# Nanobody design against a Trm112 family protein from Pseudomonadota

Target sequence: MSIDKNIIDIVCCPVTRLPMELMPKQKLHELNKFIKDSELVNRDGTVLVDELHEALITRDGKFAYPIENGIPILLEGHGIALSQLESA

Starting nanobody (VHH), numbered sequentially along the chain: EVQLVESGGGLVQAGGSLRLFCAASGFTLSDYDVAWLRQAPGKRREWVALIFDDGYTTYADSVKDRFTISRDNAKNTVSLQMNSLKPEDTAIYFCARLSVTLGRLWGQGTQVTVSS

Backbone model:
Amino acid sequence: MSIDKNIIDIVCCPVTRLPMELMPKQKLHELNKFIKDSELVNRDGTVLVDELHEALITRDGKFAYPIENGIPILLEGHGIALSQLESA
Amino acid sequence: EVQLVESGGGLVQAGGSLRLFCAASGFTLSDYDVAWLRQAPGKRREWVALIFDDGYTTYADSVKDRFTISRDNAKNTVSLQMNSLKPEDTAIYFCARLSVTLGRLWGQGTQVTVSS
Repeated sequence: MSIDKNIIDIVCCPVTRLPMELMPKQKLHELNKFIKDSELVNRDGTVLVDELHEALITRDGKFAYPIENGIPILLEGHGIALSQLESA
Repeated sequence: EVQLVESGGGLVQAGGSLRLFCAASGFTLSDYDVAWLRQAPGKRREWVALIFDDGYTTYADSVKDRFTISRDNAKNTVSLQMNSLKPEDTAIYFCARLSVTLGRLWGQGTQVTVSS
């Protein structure tokens, strides 16, 4: 189930209060590579083990939040700091 | 020239404590998220603790309540206080400056060895 795009325009990052957008597929693929290698943690300290089908990203590119069954998981502890991704 | 240098590693008996330091030169460390990671022989590097640029901290379950990450902005350092050390904590410990735009900057690592 995909997220209703109208919801994206009204939600904000719970950490920064910045507006968010749907994470681009190429960036999501990069993030999922780190999840597969068990190299990515959320703010709660949980190592992510399940690849994401969809995610929101803050417009400054710093945080991502999972979308599960069309529902964004907008909890500070579930936020994923994208500083953890190595740039190439 | 930008650098991170880890220090404070050594040999310690189980139950003991060590404090690791990560010193930055050439940039202001408090502007960035900073991580401690560790790598034991034959294992993948695993994260240990994170301090975000807003001061929020988080820890791997295996070190929670035993390790504390903190900043000292006056000294441009991040430290890792490690208490109640166990043999399974034996590893090379690395600090990393994290950035969405600049990528990771790693130190050379400092060895921690915990004997039974």

All structures here were modeled, and the effects on binding are estimates drawn from them that have not been tested by experiment.

## 1. L50F + D54S + T58N

The CDR2 swaps L50F + D54S + T58N greatly reduced predicted binding relative to the starting design, which remained the running best. L50 had only grazed target V41, while D54 had formed a salt bridge with target R43. T58 had hydrogen-bonded to the backbone of target R43, D44 and G45, resting against R43 and G45.

The variant could not be placed reliably on the target. Losing the charge pair or crowding this loop with phenylalanine might have hurt, but the swaps were not tested separately.

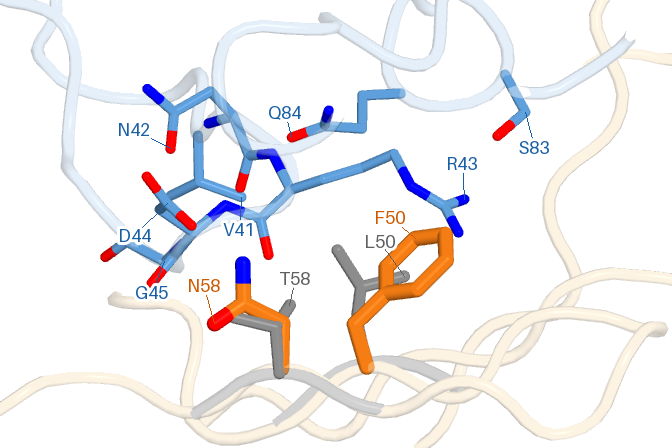
T58N and L50F laid onto the earlier pose near target V41 and R43 to G45, with old side chains gray, new ones orange and target residues blue. Each close-up shows one of several predicted models, with close polar atoms joined by dashes; only those that persist from model to model count as bonds in the text.

## 2. F52L + D54K + L98I

F52L + D54K + L98I ranked far worse than the running best and was dropped. F52 in CDR2 had lain against target R43 and A81, and L98 in CDR3 against target S83 and Q84. D54K put a positive charge where aspartate had paired with target R43. Repulsion was plausible, although the binding mode was too uncertain to blame any one swap.

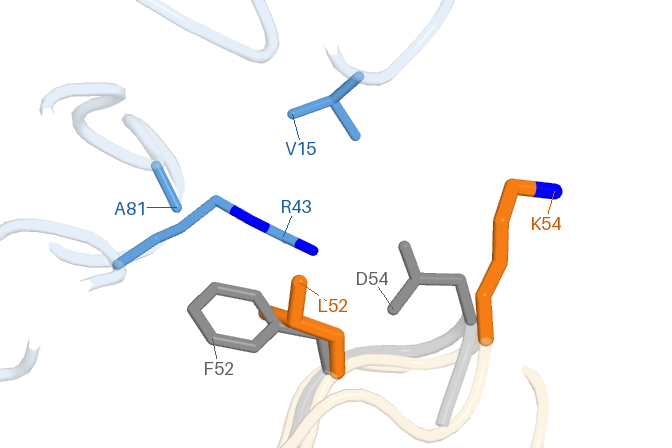
F52L and D54K laid onto the earlier pose, with target V15, R43 and A81.

## 3. T101I

T101I, in CDR3, was predicted to impair binding and was not kept. Threonine had made only glancing contact with target S87, and isoleucine found no lasting partner. The swap replaced a hydroxyl with hydrocarbon, perhaps unhelpful at an exposed position, but the contacts did not explain the loss.

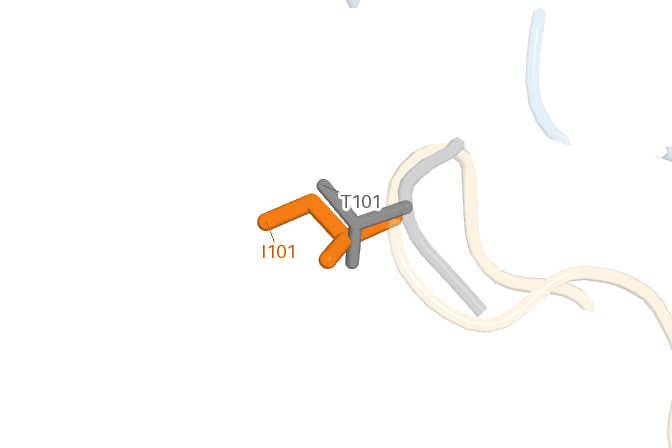
T101I, with no target residue close enough to be drawn.

## 4. F52L

On its own, F52L was predicted to destabilize the complex, leaving the running best unchanged. The phenylalanine had contacted target R43 and A81; with leucine, the nanobody's position became uncertain. A flat aromatic ring can lie along an arginine side chain, and leucine probably offered too little of that surface.

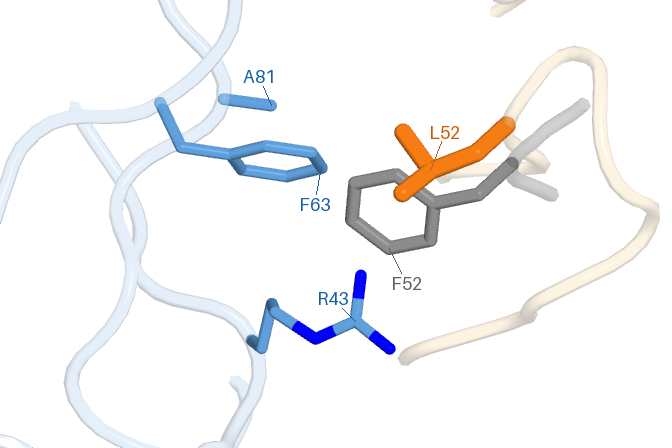
F52L beside target R43, F63 and A81.

## 5. S99P

Predicted binding fell sharply with S99P, and serine was retained. This CDR3 residue had only brushed target S83, yet the variant had no dependable binding mode. Proline lacks a backbone NH and restricts the chain, so it may have distorted the loop between the contacting binder residues L98 and V100.

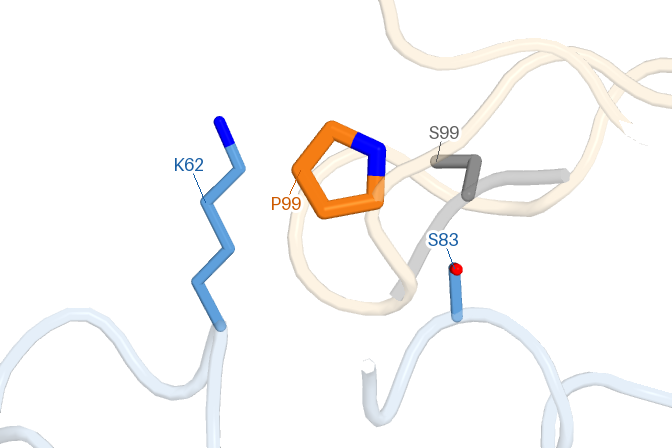
S99P near target K62 and S83.

## 6. Y56S + S99R + G103S

Y56S + S99R + G103S was expected to reduce affinity greatly and was set aside. Y56 in CDR2 had leaned against target R43. In CDR3, S99 had been at the edge of target S83, and the backbone of G103 had hydrogen-bonded to target S87.

No trustworthy arrangement emerged. The swaps shortened one contacting side chain, added a bulky charge and removed glycine's flexibility, and their effects could not be separated.

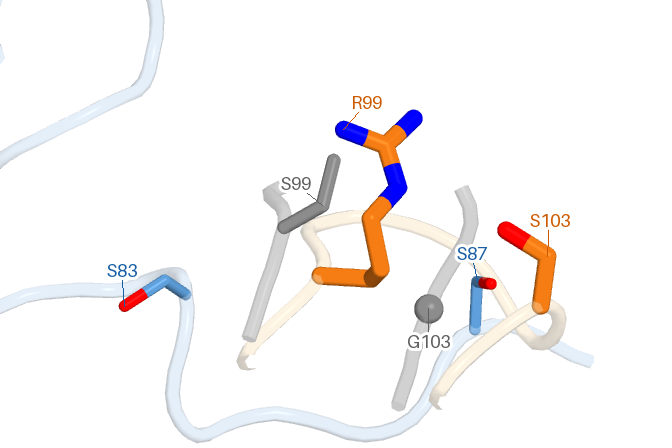
S99R and G103S laid onto the earlier pose, with target S83 and S87.

## 7. Y56H + L98I + S99N

Y56H + L98I + S99N also ranked far worse, so the starting design stayed in place. The original residues had met target R43 (Y56), S83 and Q84 (L98) and, faintly, S83 (S99). Histidine kept a ring, isoleucine moved a branch closer to the backbone, and asparagine enlarged a small polar residue. The complex was too poorly defined to show which mattered.

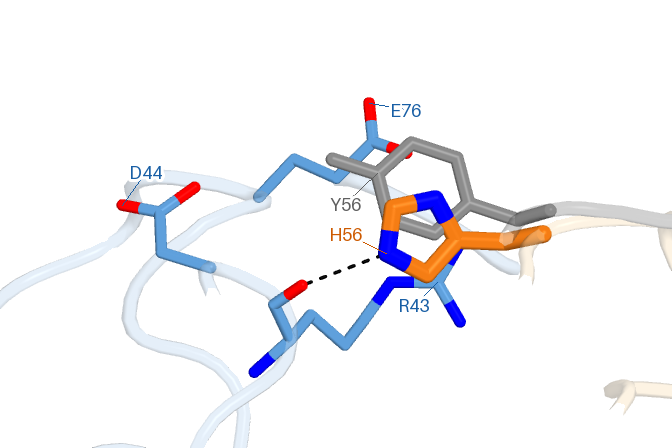
Y56H near target R43, D44 and E76.

## 8. F52I

F52I was predicted to impair binding severely and was discarded. Like leucine, isoleucine left no convincing pose in which to replace the ring's contacts with target R43 and A81. Both results suggested that position 52 needed the size or flatness of phenylalanine as well as its hydrophobicity.

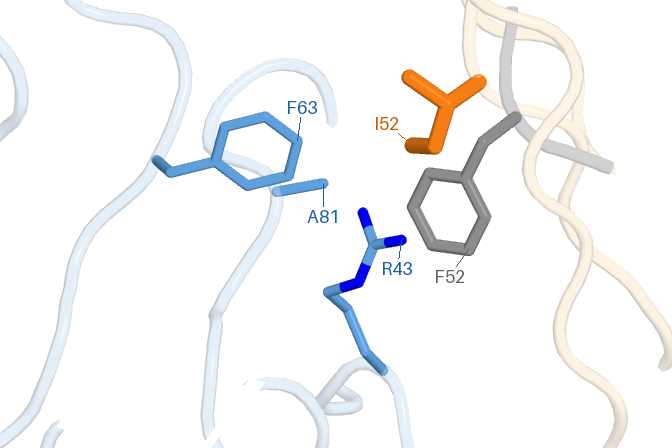
F52I beside target R43, F63 and A81.

## 9. L98W

L98W reduced predicted binding and was not carried forward. Leucine had fitted against target S83 and Q84, whereas the tryptophan variant did not settle clearly on the target. The large, rigid indole may have been hard to accommodate against this short helical stretch.

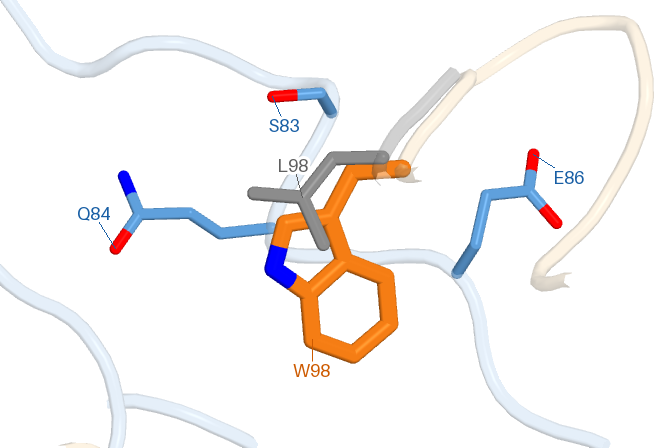
L98W near target S83, Q84 and E86.

## 10. Y56K

Y56K was predicted to improve binding and became the running best. Lysine lay against target R43, as tyrosine had, showing that this contact did not require a ring. Its positive charge may have suited the nearby acidic target residues D44 and E76. No new salt bridge appeared, however, so the contacts left the gain unexplained.

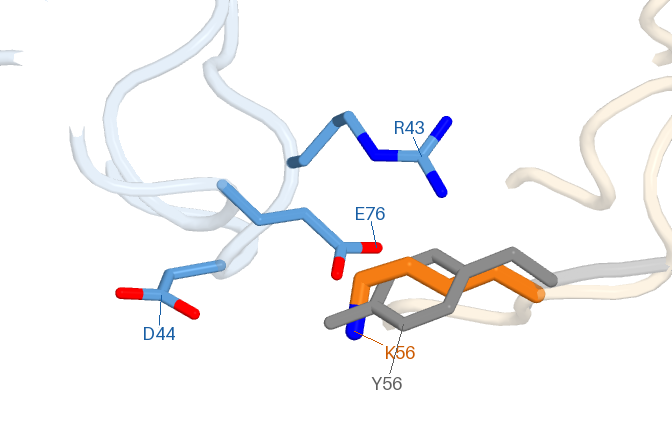
Y56K near target R43, D44 and E76.

## 11. K56H + T58V + T101K

K56H + T58V + T101K ranked better than the Y56K design, and all three swaps were carried forward. H56 kept the contact with target R43 and added a hydrogen bond to its backbone. V58 gave up threonine's hydrogen bonds to the backbone of target D44 and G45, but nestled against R43, D44 and G45. K101 lost the faint contact with target S87 and had no stable partner. In the framework, binder W47 gained a contact with target V47.

Valine resembles threonine in shape, so a close fit may have mattered more than the hydroxyl, though no swap could be credited alone. Histidine at 56 had also appeared in design 7, with different companions and the opposite outcome.

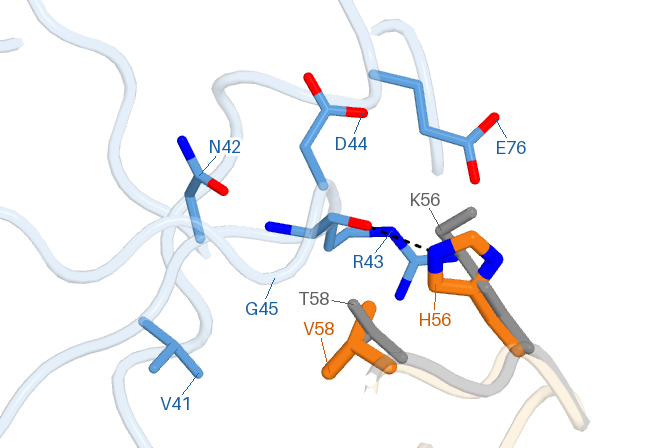
T58V and K56H beside target V41 to G45 and E76.

## 12. V58P

V58P was predicted to destabilize the complex, and valine stayed. Close contact with target R43, D44 and G45 dwindled to a light touch, suggesting that proline's constrained ring fitted this loop less well. Binder D54 also ceased to lie close to the like-charged target E76, but any relief from repulsion was apparently insufficient.

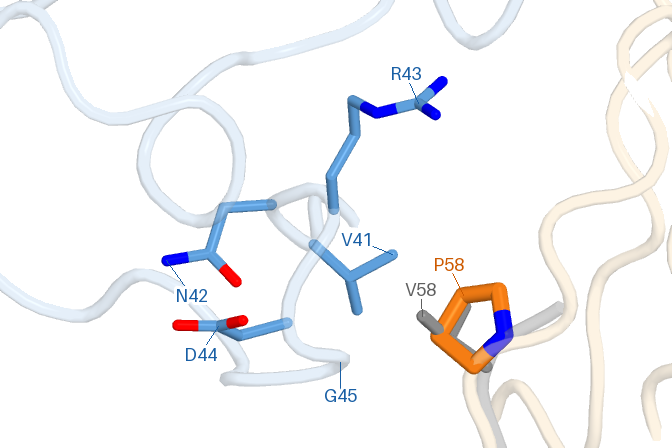
V58P beside the target loop from V41 to G45.

## 13. D33N

D33N, in CDR1, was expected to reduce affinity sharply and was dropped. Both aspartate and asparagine hydrogen-bonded to target S83, so the contacts did not account for the large drop. A carboxylate generally accepts hydrogen bonds more strongly than a neutral amide, and the charge itself may have mattered.

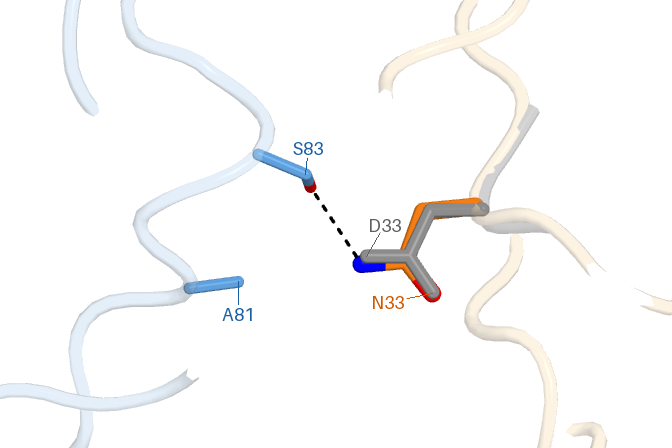
D33N near target A81 and S83.

## 14. L98E

L98E ranked worse, so the running best kept leucine. In this background L98 had contacted target S83. Glutamate reached both S83 and Q84, but binder R104 lost its hydrogen bond to the backbone of target Q84. The new charge may have diverted that arginine or been costly to bury.

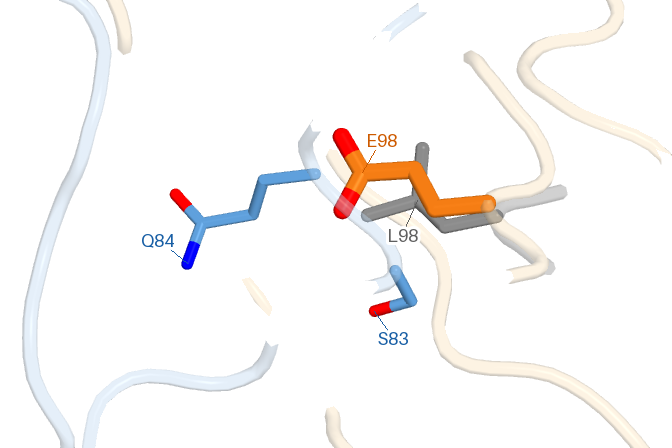
L98E beside target S83 and Q84.

## 15. R104N

R104N, in CDR3, greatly reduced predicted binding and was not adopted. Arginine had hydrogen-bonded to the backbone of target Q84 and lain along target E86. With asparagine, the nanobody's placement became doubtful. The short, neutral side chain probably lacked both the reach and the charge suited to this acidic site.

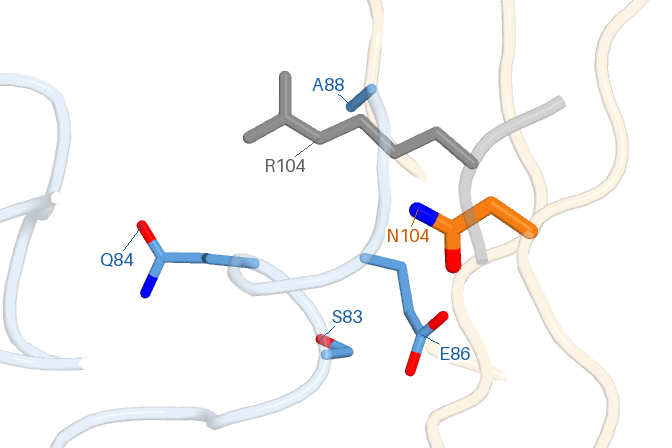
R104N near target S83, Q84, E86 and A88.

## 16. V100Y

V100Y, in CDR3, was expected to enhance affinity and became the running best. Valine had contacted target K62, L82 and S83. Tyrosine instead lay against target K27, L85, E86 and S87 and hydrogen-bonded to target E30. Backbone-to-backbone hydrogen bonds also formed between Y100 and target S87, and between binder S99 and target S83.

The longer side chain, with its broad ring and polar tip, appeared to link the target's C-terminal segment to the helix carrying K27 and E30. It may also have helped align CDR3 for the backbone pairing.

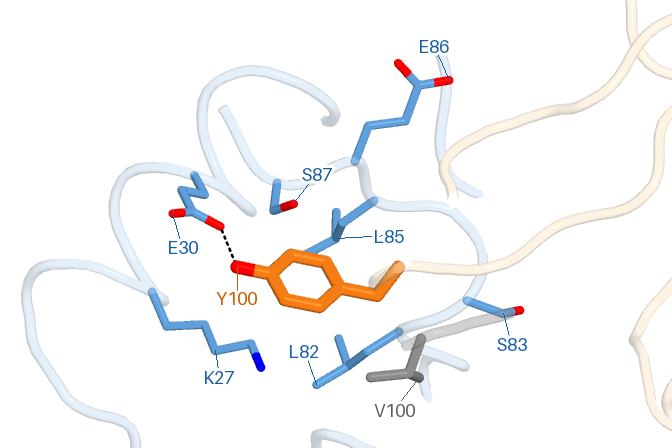
V100Y among target K27, E30, L82, S83, L85, E86 and S87.

## Final design

Design 16 was the overall best, carrying Y56H + T58V + V100Y + T101K relative to the start. It ranked far better than the starting design, and its interface was modeled with confidence.

Final sequence: EVQLVESGGGLVQAGGSLRLFCAASGFTLSDYDVAWLRQAPGKRREWVALIFDDGHTVYADSVKDRFTISRDNAKNTVSLQMNSLKPEDTAIYFCARLSYKLGRLWGQGTQVTVSS

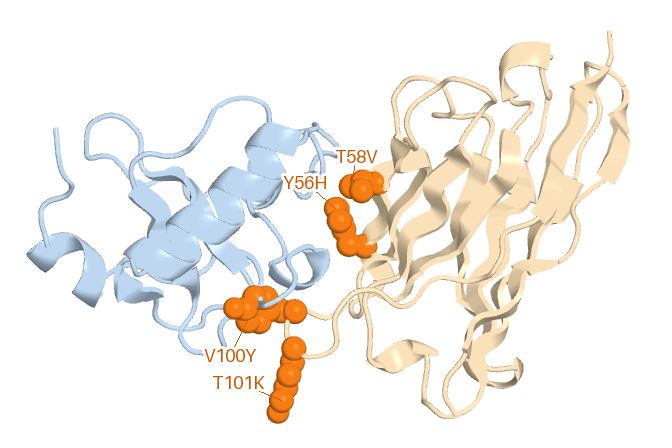
The whole final complex, with the target pale blue, the binder pale orange and side chains that differ from the start as orange spheres.

## What the predictions favor against this target

Along the target's V41 to G45 loop, the predictions favored surrounding R43 with complementary side chains: an aromatic ring at binder position 52, an acid at 54, and histidine or lysine at 56. Compact V58 fitted against the loop, while binder W47 met target V41 and binder D53 paired with target K62. Support for D54, H56 and V58 came partly from combined swaps, and W47 and D53 were never varied.

Along target S83 to S87, the predictions favored aspartate at binder position 33 and leucine at 98, both against S83, and serine at 99 with its backbone free to hydrogen-bond. Tyrosine at 100 extended the interface to target K27 and E30. Long, positive R104 formed salt bridges with target E39 and E86 in the final model.

The predictions argued against leucine or isoleucine at 52, proline at 58 or 99, tryptophan or glutamate at 98, isoleucine at 101, and replacing the charge at 33 or 104 with asparagine.